The target is a helix-turn-helix DNA binding domain protein from an unclassified Casjensviridae virus, possibly just one domain of it. The binding site is mostly helical and takes in the N-terminus. The binder is a 126-residue nanobody, numbered sequentially along its chain. Every structure and outcome here is computed rather than measured.

Target: MEYWVRHRVQNHSIRAIARSEGVQPSTIMRRIRHVERARIDPTFSTAVDAMILSTRQQMNLKHEATA

Starting binder: QVQLVESGGGLVQPGGSLRLSCAASGSFFSFLAHGWYRQAPGKQRELVAHIDSYGRTNYADSVKGRFTISRDNAKNTVYLQMNSLKPEDTAVYYCNEAFVGLTPGGRRLYTNYDSWGQGTQVTVSS

In silico complex, binder last:
Amino acid sequence: MEYWVRHRVQNHSIRAIARSEGVQPSTIMRRIRHVERARIDPTFSTAVDAMILSTRQQMNLKHEATA
Amino acid sequence: QVQLVESGGGLVQPGGSLRLSCAASGSFFSFLAHGWYRQAPGKQRELVAHIDSYGRTNYADSVKGRFTISRDNAKNTVYLQMNSLKPEDTAVYYCNEAFVGLTPGGRRLYTNYDSWGQGTQVTVSS
């Protein structure tokens, strides 16, 4: 899940994620595809979208509090 | 709603072992991160062990080398193997299931979308 969030939500490139994790880009791609295949299930996709929204709101609140 | 049920707590002598289990009811177990936390009376809840969705583990310094977190995706169950138990390990142990997020510095954080069990008591006493 983490690599998918970094790529699709935080807009990090697959190569940048691979460099930071010390793994091959193909490993990052395979993990991302696994999540995307699972998101075909509407129940899972809705749960992931709710988590993304909650994560963004919490990060925005923390940023505003410290800025 | 995901439900988490801890089991395996009890009374044990110093130097003994226990294995805690946490059964999850959700359909997305293998995509989530799991953790064991503990809370002693009058203290704040603290992280004991964590396993991310890729199987990477992290431990509190006080339990490193003695405790092992693991999981069985087929059974939707997370385990904590606790060896060489000490009186200081006495606490209520809680299971957690969450999505894993990142800070701006790239460190992993639990998200606000998470679930907790009711806890299981572990008592280490002679």

Mutations are always in the binder, and the residues they contact are the target's. Each mutant is built from, and compared with, the best design so far, initially the starting binder.

Problem: In CDR3, Phe99 rests against Met1, Ala47, Val48 and Met51, and Tyr113 against Met51. How does predicted affinity compare after F99R and Y113F?

Solution: It is lower, and the mutant cannot be placed reliably. A charge among nonpolar side chains is a plausible cause, though neither mutation is isolated.

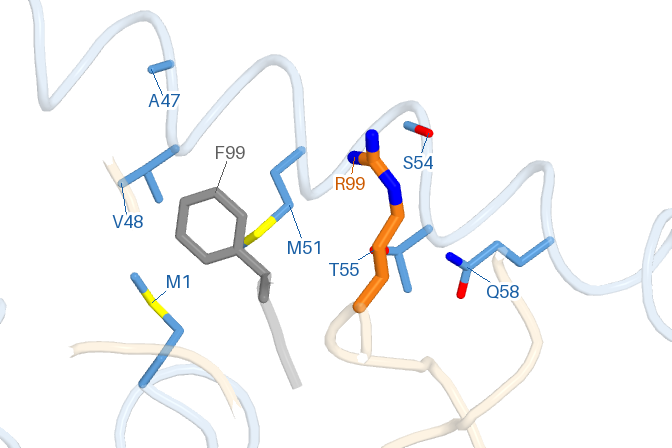
F99R near target Met1, Ala47, Val48 and Met51, with the old side chain gray, the new one orange and target residues blue. These views use one predicted model apiece and draw its polar contacts as dashes; the text follows the consensus of the predictions, so the two can differ.

Problem: Ser53 in CDR2 hydrogen-bonds to the Met1 backbone, and Leu102 in CDR3 touches Glu2 and Arg6. Is the S53I, L102Y mutant predicted to outperform the best design so far?

Solution: No, it underperforms badly, with no trustworthy binding arrangement. Isoleucine lacks serine's hydrogen-bonding hydroxyl, which may matter, but either mutation could be responsible.

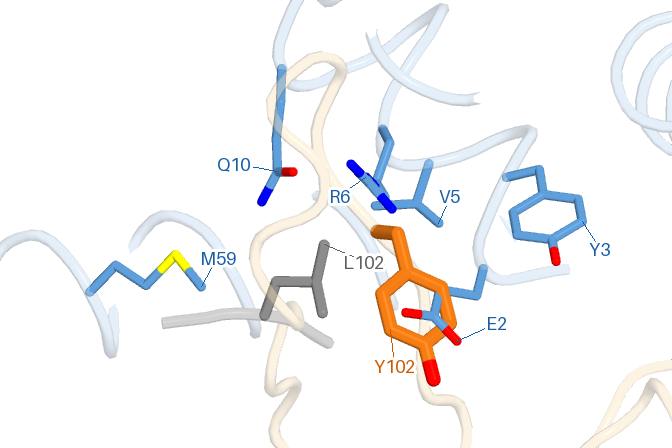
L102Y laid onto the earlier design's pose, near target Glu2, Arg6 and Gln10.

Problem: Phe99 sits on its nonpolar patch, while Asn112 in CDR3 hydrogen-bonds to Gln58. Would F99T with N112I mature affinity?

Solution: No, predicted affinity erodes, and the binder's placement is uncertain. Losing the ring, the hydrogen-bonding amide or both could explain it.

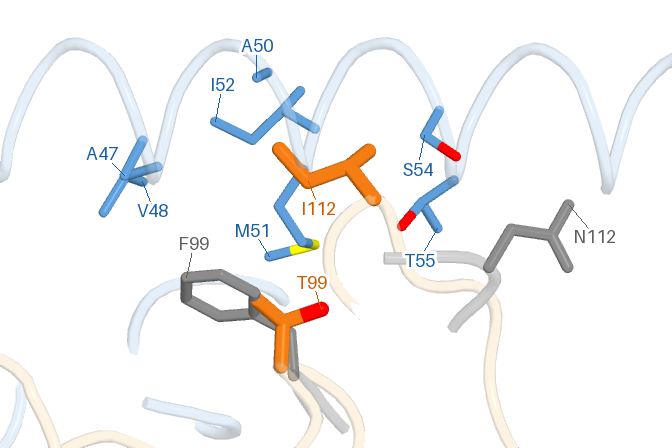
F99T and N112I laid onto the earlier design's pose, near target Ala47, Val48, Met51 and Ser54.

Problem: Leu32 in CDR1 makes no consistent contact with the target. How does L32W alter the interaction?

Solution: The modelled interaction is greatly enhanced. Trp32 lies against Phe44, Ala47, Val48 and Met51, so its broad ring probably covers a hydrophobic surface that leucine cannot reach. Binder Phe28 also trades Thr43 for Ala38 and Asp41. L32W is carried forward.

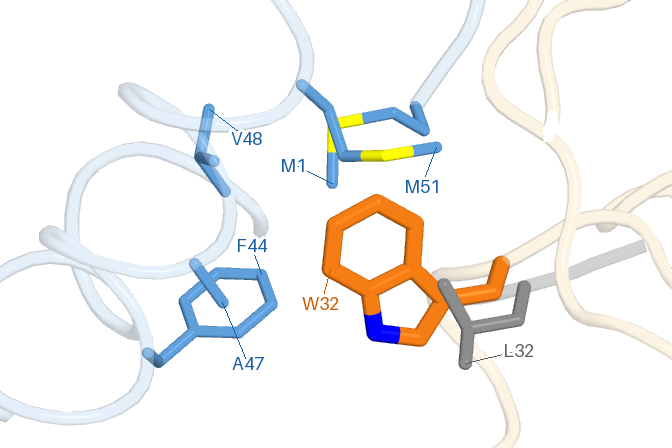
L32W with target Met1, Phe44, Ala47, Val48 and Met51.

Problem: In CDR3, Ala98 grazes Met51, and Asn112 now only brushes Met51, Ser54 and Gln58. Is binding stronger or weaker with A98G and N112G?

Solution: Stronger, by prediction. Gly98 still grazes Met51, while the Gly112 backbone hydrogen-bonds to Gln58. Glycine's flexibility may help the loop settle, though the credit cannot be divided. Both mutations join L32W in the best design so far.

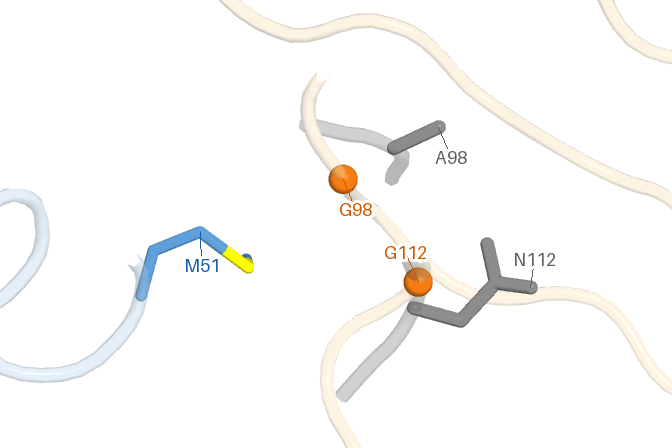
N112G and A98G with target Met51.

Problem: Phe31 in CDR1 nestles against His34, Val35, Ala38 and Phe44. What is the predicted effect of F31V on binding?

Solution: Negative. Val31 keeps Phe44 and picks up Met1 but loses the other partners. It seems too short to fill this largely nonpolar site.

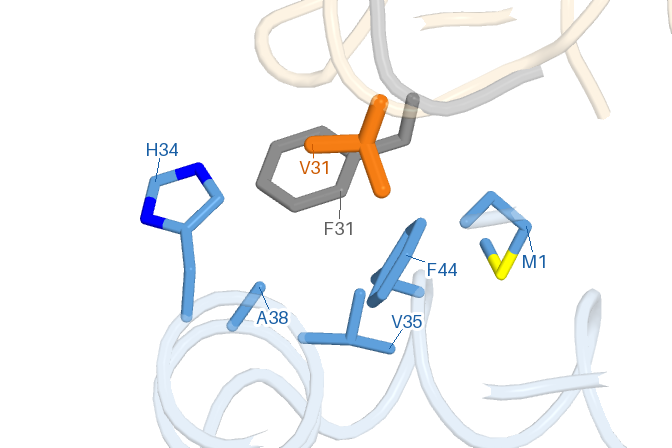
F31V with target Met1, His34, Val35, Ala38 and Phe44.

Problem: Tyr54 in CDR2 hydrogen-bonds to the Met1 backbone and touches Glu2, Tyr3 and Arg31. Phe99 now contacts Met1, Val5, Met51 and Ile52. How would affinity compare with Y54V and F99S?

Solution: Predicted affinity is far lower. Val54 just skims Arg31, Ser99 keeps only Met51, and the binder moves, losing the hydrogen bond from its Ser53. Shrinking both side chains probably strips away too much contact.

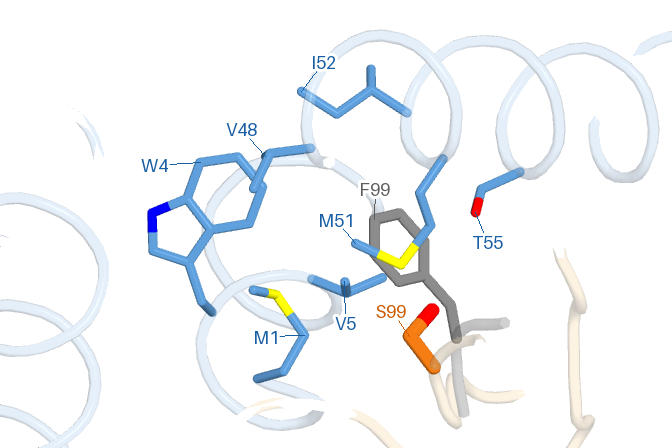
F99S with target Met1, Val5, Met51 and Ile52.

Problem: Phe31 spans His34, Val35, Ala38 and Phe44, while Leu102 touches Arg6 and bonds through its backbone to Gln10. Does the F31Y, L102Y mutant outperform the best design so far?

Solution: No, it is predicted to underperform. Both tyrosines keep the old contacts, and Tyr31 adds a hydrogen bond to His34, so these contacts do not explain the decline.

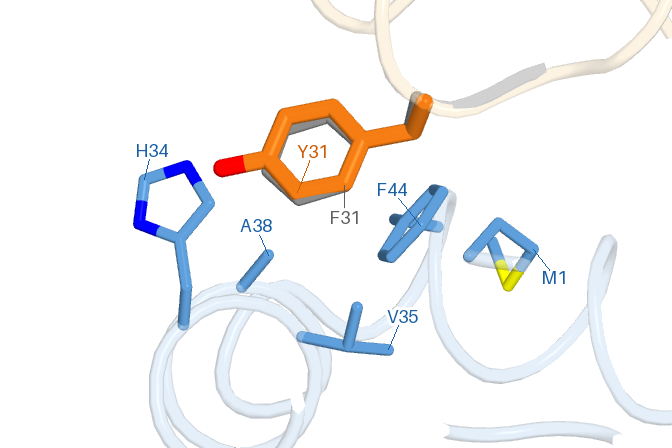
F31Y with target His34, Val35, Ala38 and Phe44.

Problem: Ser53 and Tyr54 both hydrogen-bond to the Met1 backbone, and Tyr54 also meets Glu2, Tyr3 and Arg31. Would S53R with Y54L mature affinity?

Solution: No, predicted affinity erodes sharply. Arg53 merely leans on Met1, Leu54 keeps only Tyr3, and both hydrogen bonds vanish. The target's N-terminus may need at least one such anchor.

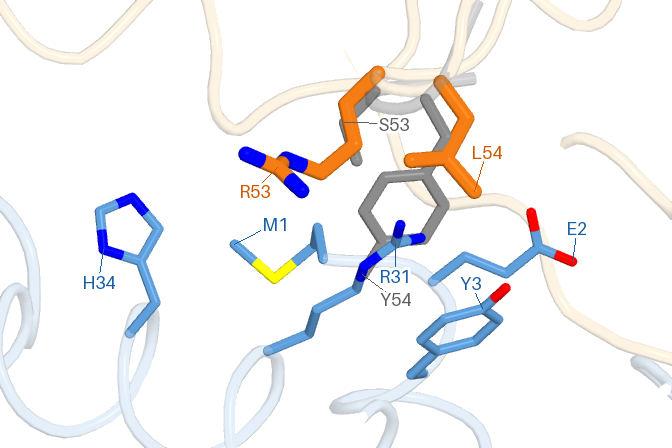
Y54L and S53R with target Met1, Glu2, Tyr3 and Arg31.

Problem: Tyr54 contacts Met1, Glu2, Tyr3 and Arg31, while Arg56 in CDR2 forms a salt bridge with Glu21 near the similarly charged Arg6. Before these are revisited, consider Phe99, against Met1, Val5, Met51 and Ile52. How does F99E alone alter the interaction?

Solution: The modelled interaction is greatly diminished. Glu99 retains only Val5 and Met51, and the binder shifts. Burying a carboxylate among hydrophobic residues is probably costly.

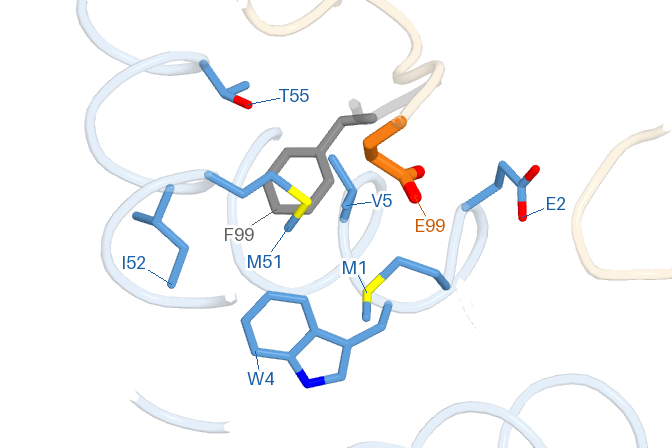
F99E with target Met1, Val5, Met51 and Ile52.

Problem: Tyr54 bonds to Met1 and touches Glu2, Tyr3 and Arg31, and Arg56 pairs with Glu21. Is binding stronger or weaker with Y54L and R56K?

Solution: Neither; it is predicted to be about equal, so the mutant is not kept. Leu54 touches Tyr3 and Arg31, and Lys56 preserves the salt bridge without sitting close to Arg6. This points to S53R as the likelier problem in the earlier Y54L pair, although R56K might be offsetting a loss here.

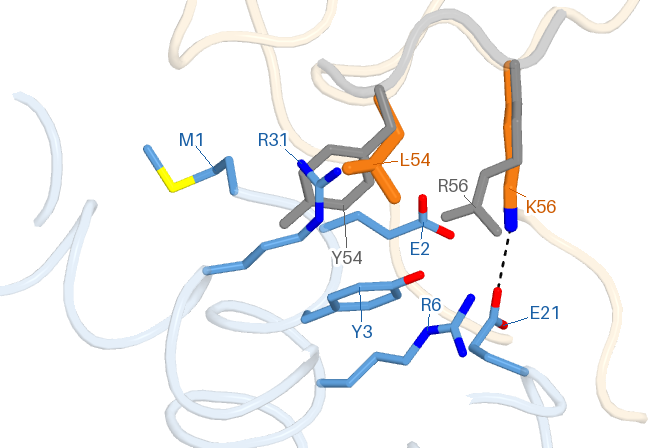
Y54L and R56K with target Tyr3, Arg6, Glu21 and Arg31.

Problem: Phe28 in CDR1 covers Ala38, Asp41 and Phe44. What is the predicted effect of F28L?

Solution: Negative. Leu28 reaches only Phe44. Although binder Phe31 gains Met1, the wider aromatic ring apparently suits this surface better.

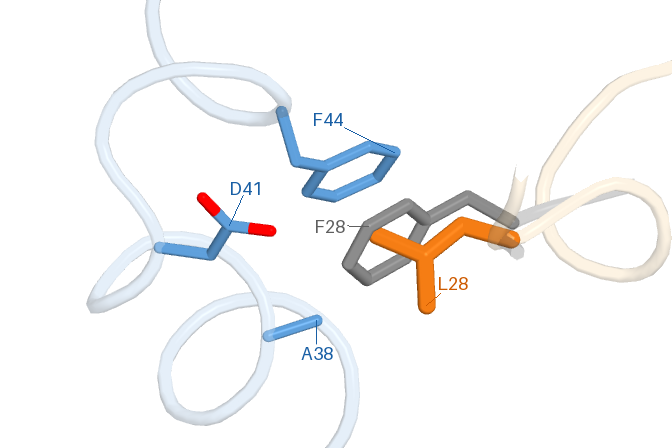
F28L with target Ala38, Asp41 and Phe44.

Problem: Phe31 rests among His34, Val35, Ala38 and Phe44. How would affinity compare with F31Y alone?

Solution: Predicted affinity is lower, so F31Y could account for the earlier decline with L102Y. Tyr31 again keeps its neighbors and hydrogen-bonds to His34. Perhaps that bond does not repay the cost of taking the hydroxyl out of water.

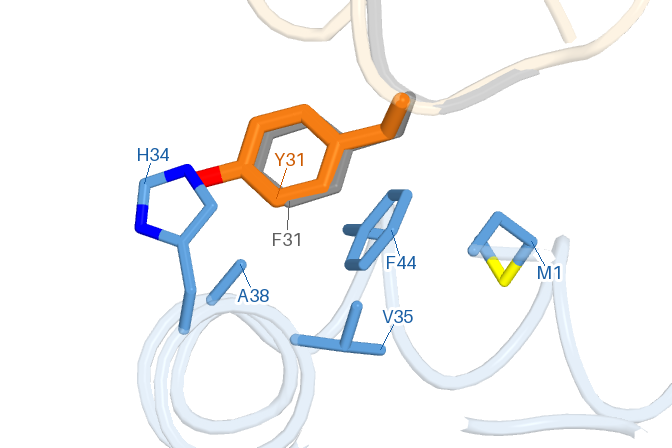
F31Y with target Met1, His34, Val35, Ala38 and Phe44.

Problem: Gly98 makes only glancing contact with Met51. Does the G98N mutant outperform the best design so far?

Solution: No, it underperforms in the prediction. Asn98 touches Met51 just as lightly, so direct contacts offer little explanation. A side chain here may constrain the loop.

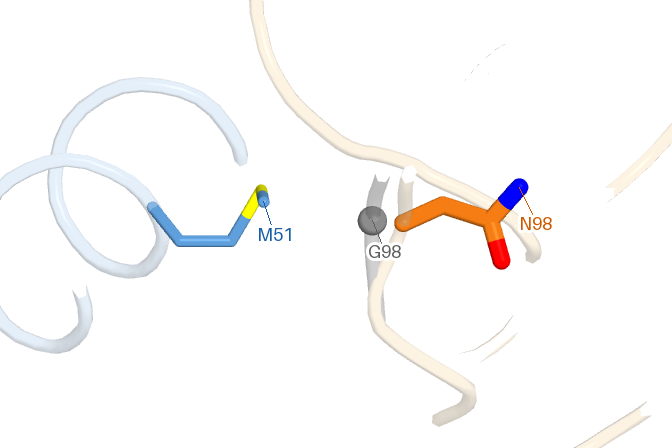
G98N with target Met51.

Problem: Phe99 contacts Met1, Val5, Met51 and Ile52, and Gly101 in CDR3 brushes Val5 and Gln10. Would F99L with G101T mature affinity?

Solution: Yes, predicted affinity matures. Leu99 holds Met51 and Ile52, Thr101 adds a light touch on Thr55, and binder Phe31 gains Met1. Unlike the polar or charged replacements at 99, leucine stays hydrophobic, which probably suits the patch, but neither mutation is isolated. Both are carried forward.

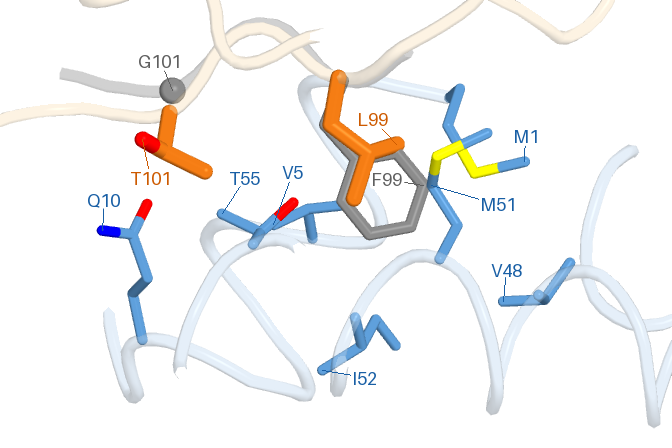
F99L and G101T with target Val5, Gln10, Met51, Ile52 and Thr55.

Problem: Gly98 still only skims Met51. How does G98Q alter the interaction?

Solution: The modelled interaction is greatly diminished. Gln98 finds no lasting partner, and binder Leu102 loses Arg6 and its hydrogen bond to Gln10, despite some new contacts elsewhere. As with asparagine, a larger residue seems to disturb CDR3.

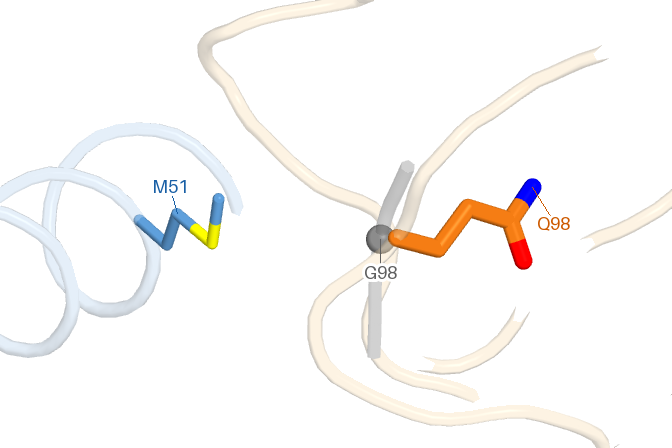
G98Q with target Met51.

The best design overall carries L32W, A98G, F99L, G101T and N112G. It is predicted to bind far better than the starting binder, with a confidently modelled interface.

Final binder: QVQLVESGGGLVQPGGSLRLSCAASGSFFSFWAHGWYRQAPGKQRELVAHIDSYGRTNYADSVKGRFTISRDNAKNTVYLQMNSLKPEDTAVYYCNEGLVTLTPGGRRLYTGYDSWGQGTQVTVSS

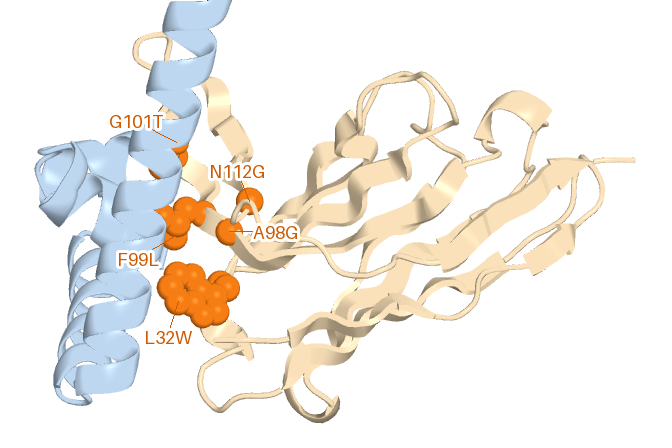
The final complex, with the target pale blue, the binder pale orange and side chains that differ from the start as orange spheres.

The predictions favor hydrophobic cover for the target's Phe44, Ala47, Val48, Met51 and Ile52. That means tryptophan at binder position 32, the clearest single gain, and a sizeable nonpolar residue such as leucine at 99. Phenylalanines at 28 and 31 extend the cover toward the target's Asp41, His34, Val35 and Ala38.

Around this core, they favor serine at binder position 53 to hydrogen-bond with the target's N-terminus, tyrosine or possibly leucine at 54, and a positive charge at 56 facing target Glu21. In CDR3, glycine suits 98, while Gly112 and Thr101 are supported only as members of pairs. The backbones of binder Leu102 and Gly112 bond to target Gln10 and Gln58.

The predictions argue against charged or small polar residues at binder position 99, amide side chains at 98, leucine at 28, valine or tyrosine at 31 and, less certainly, bulky replacements at 53.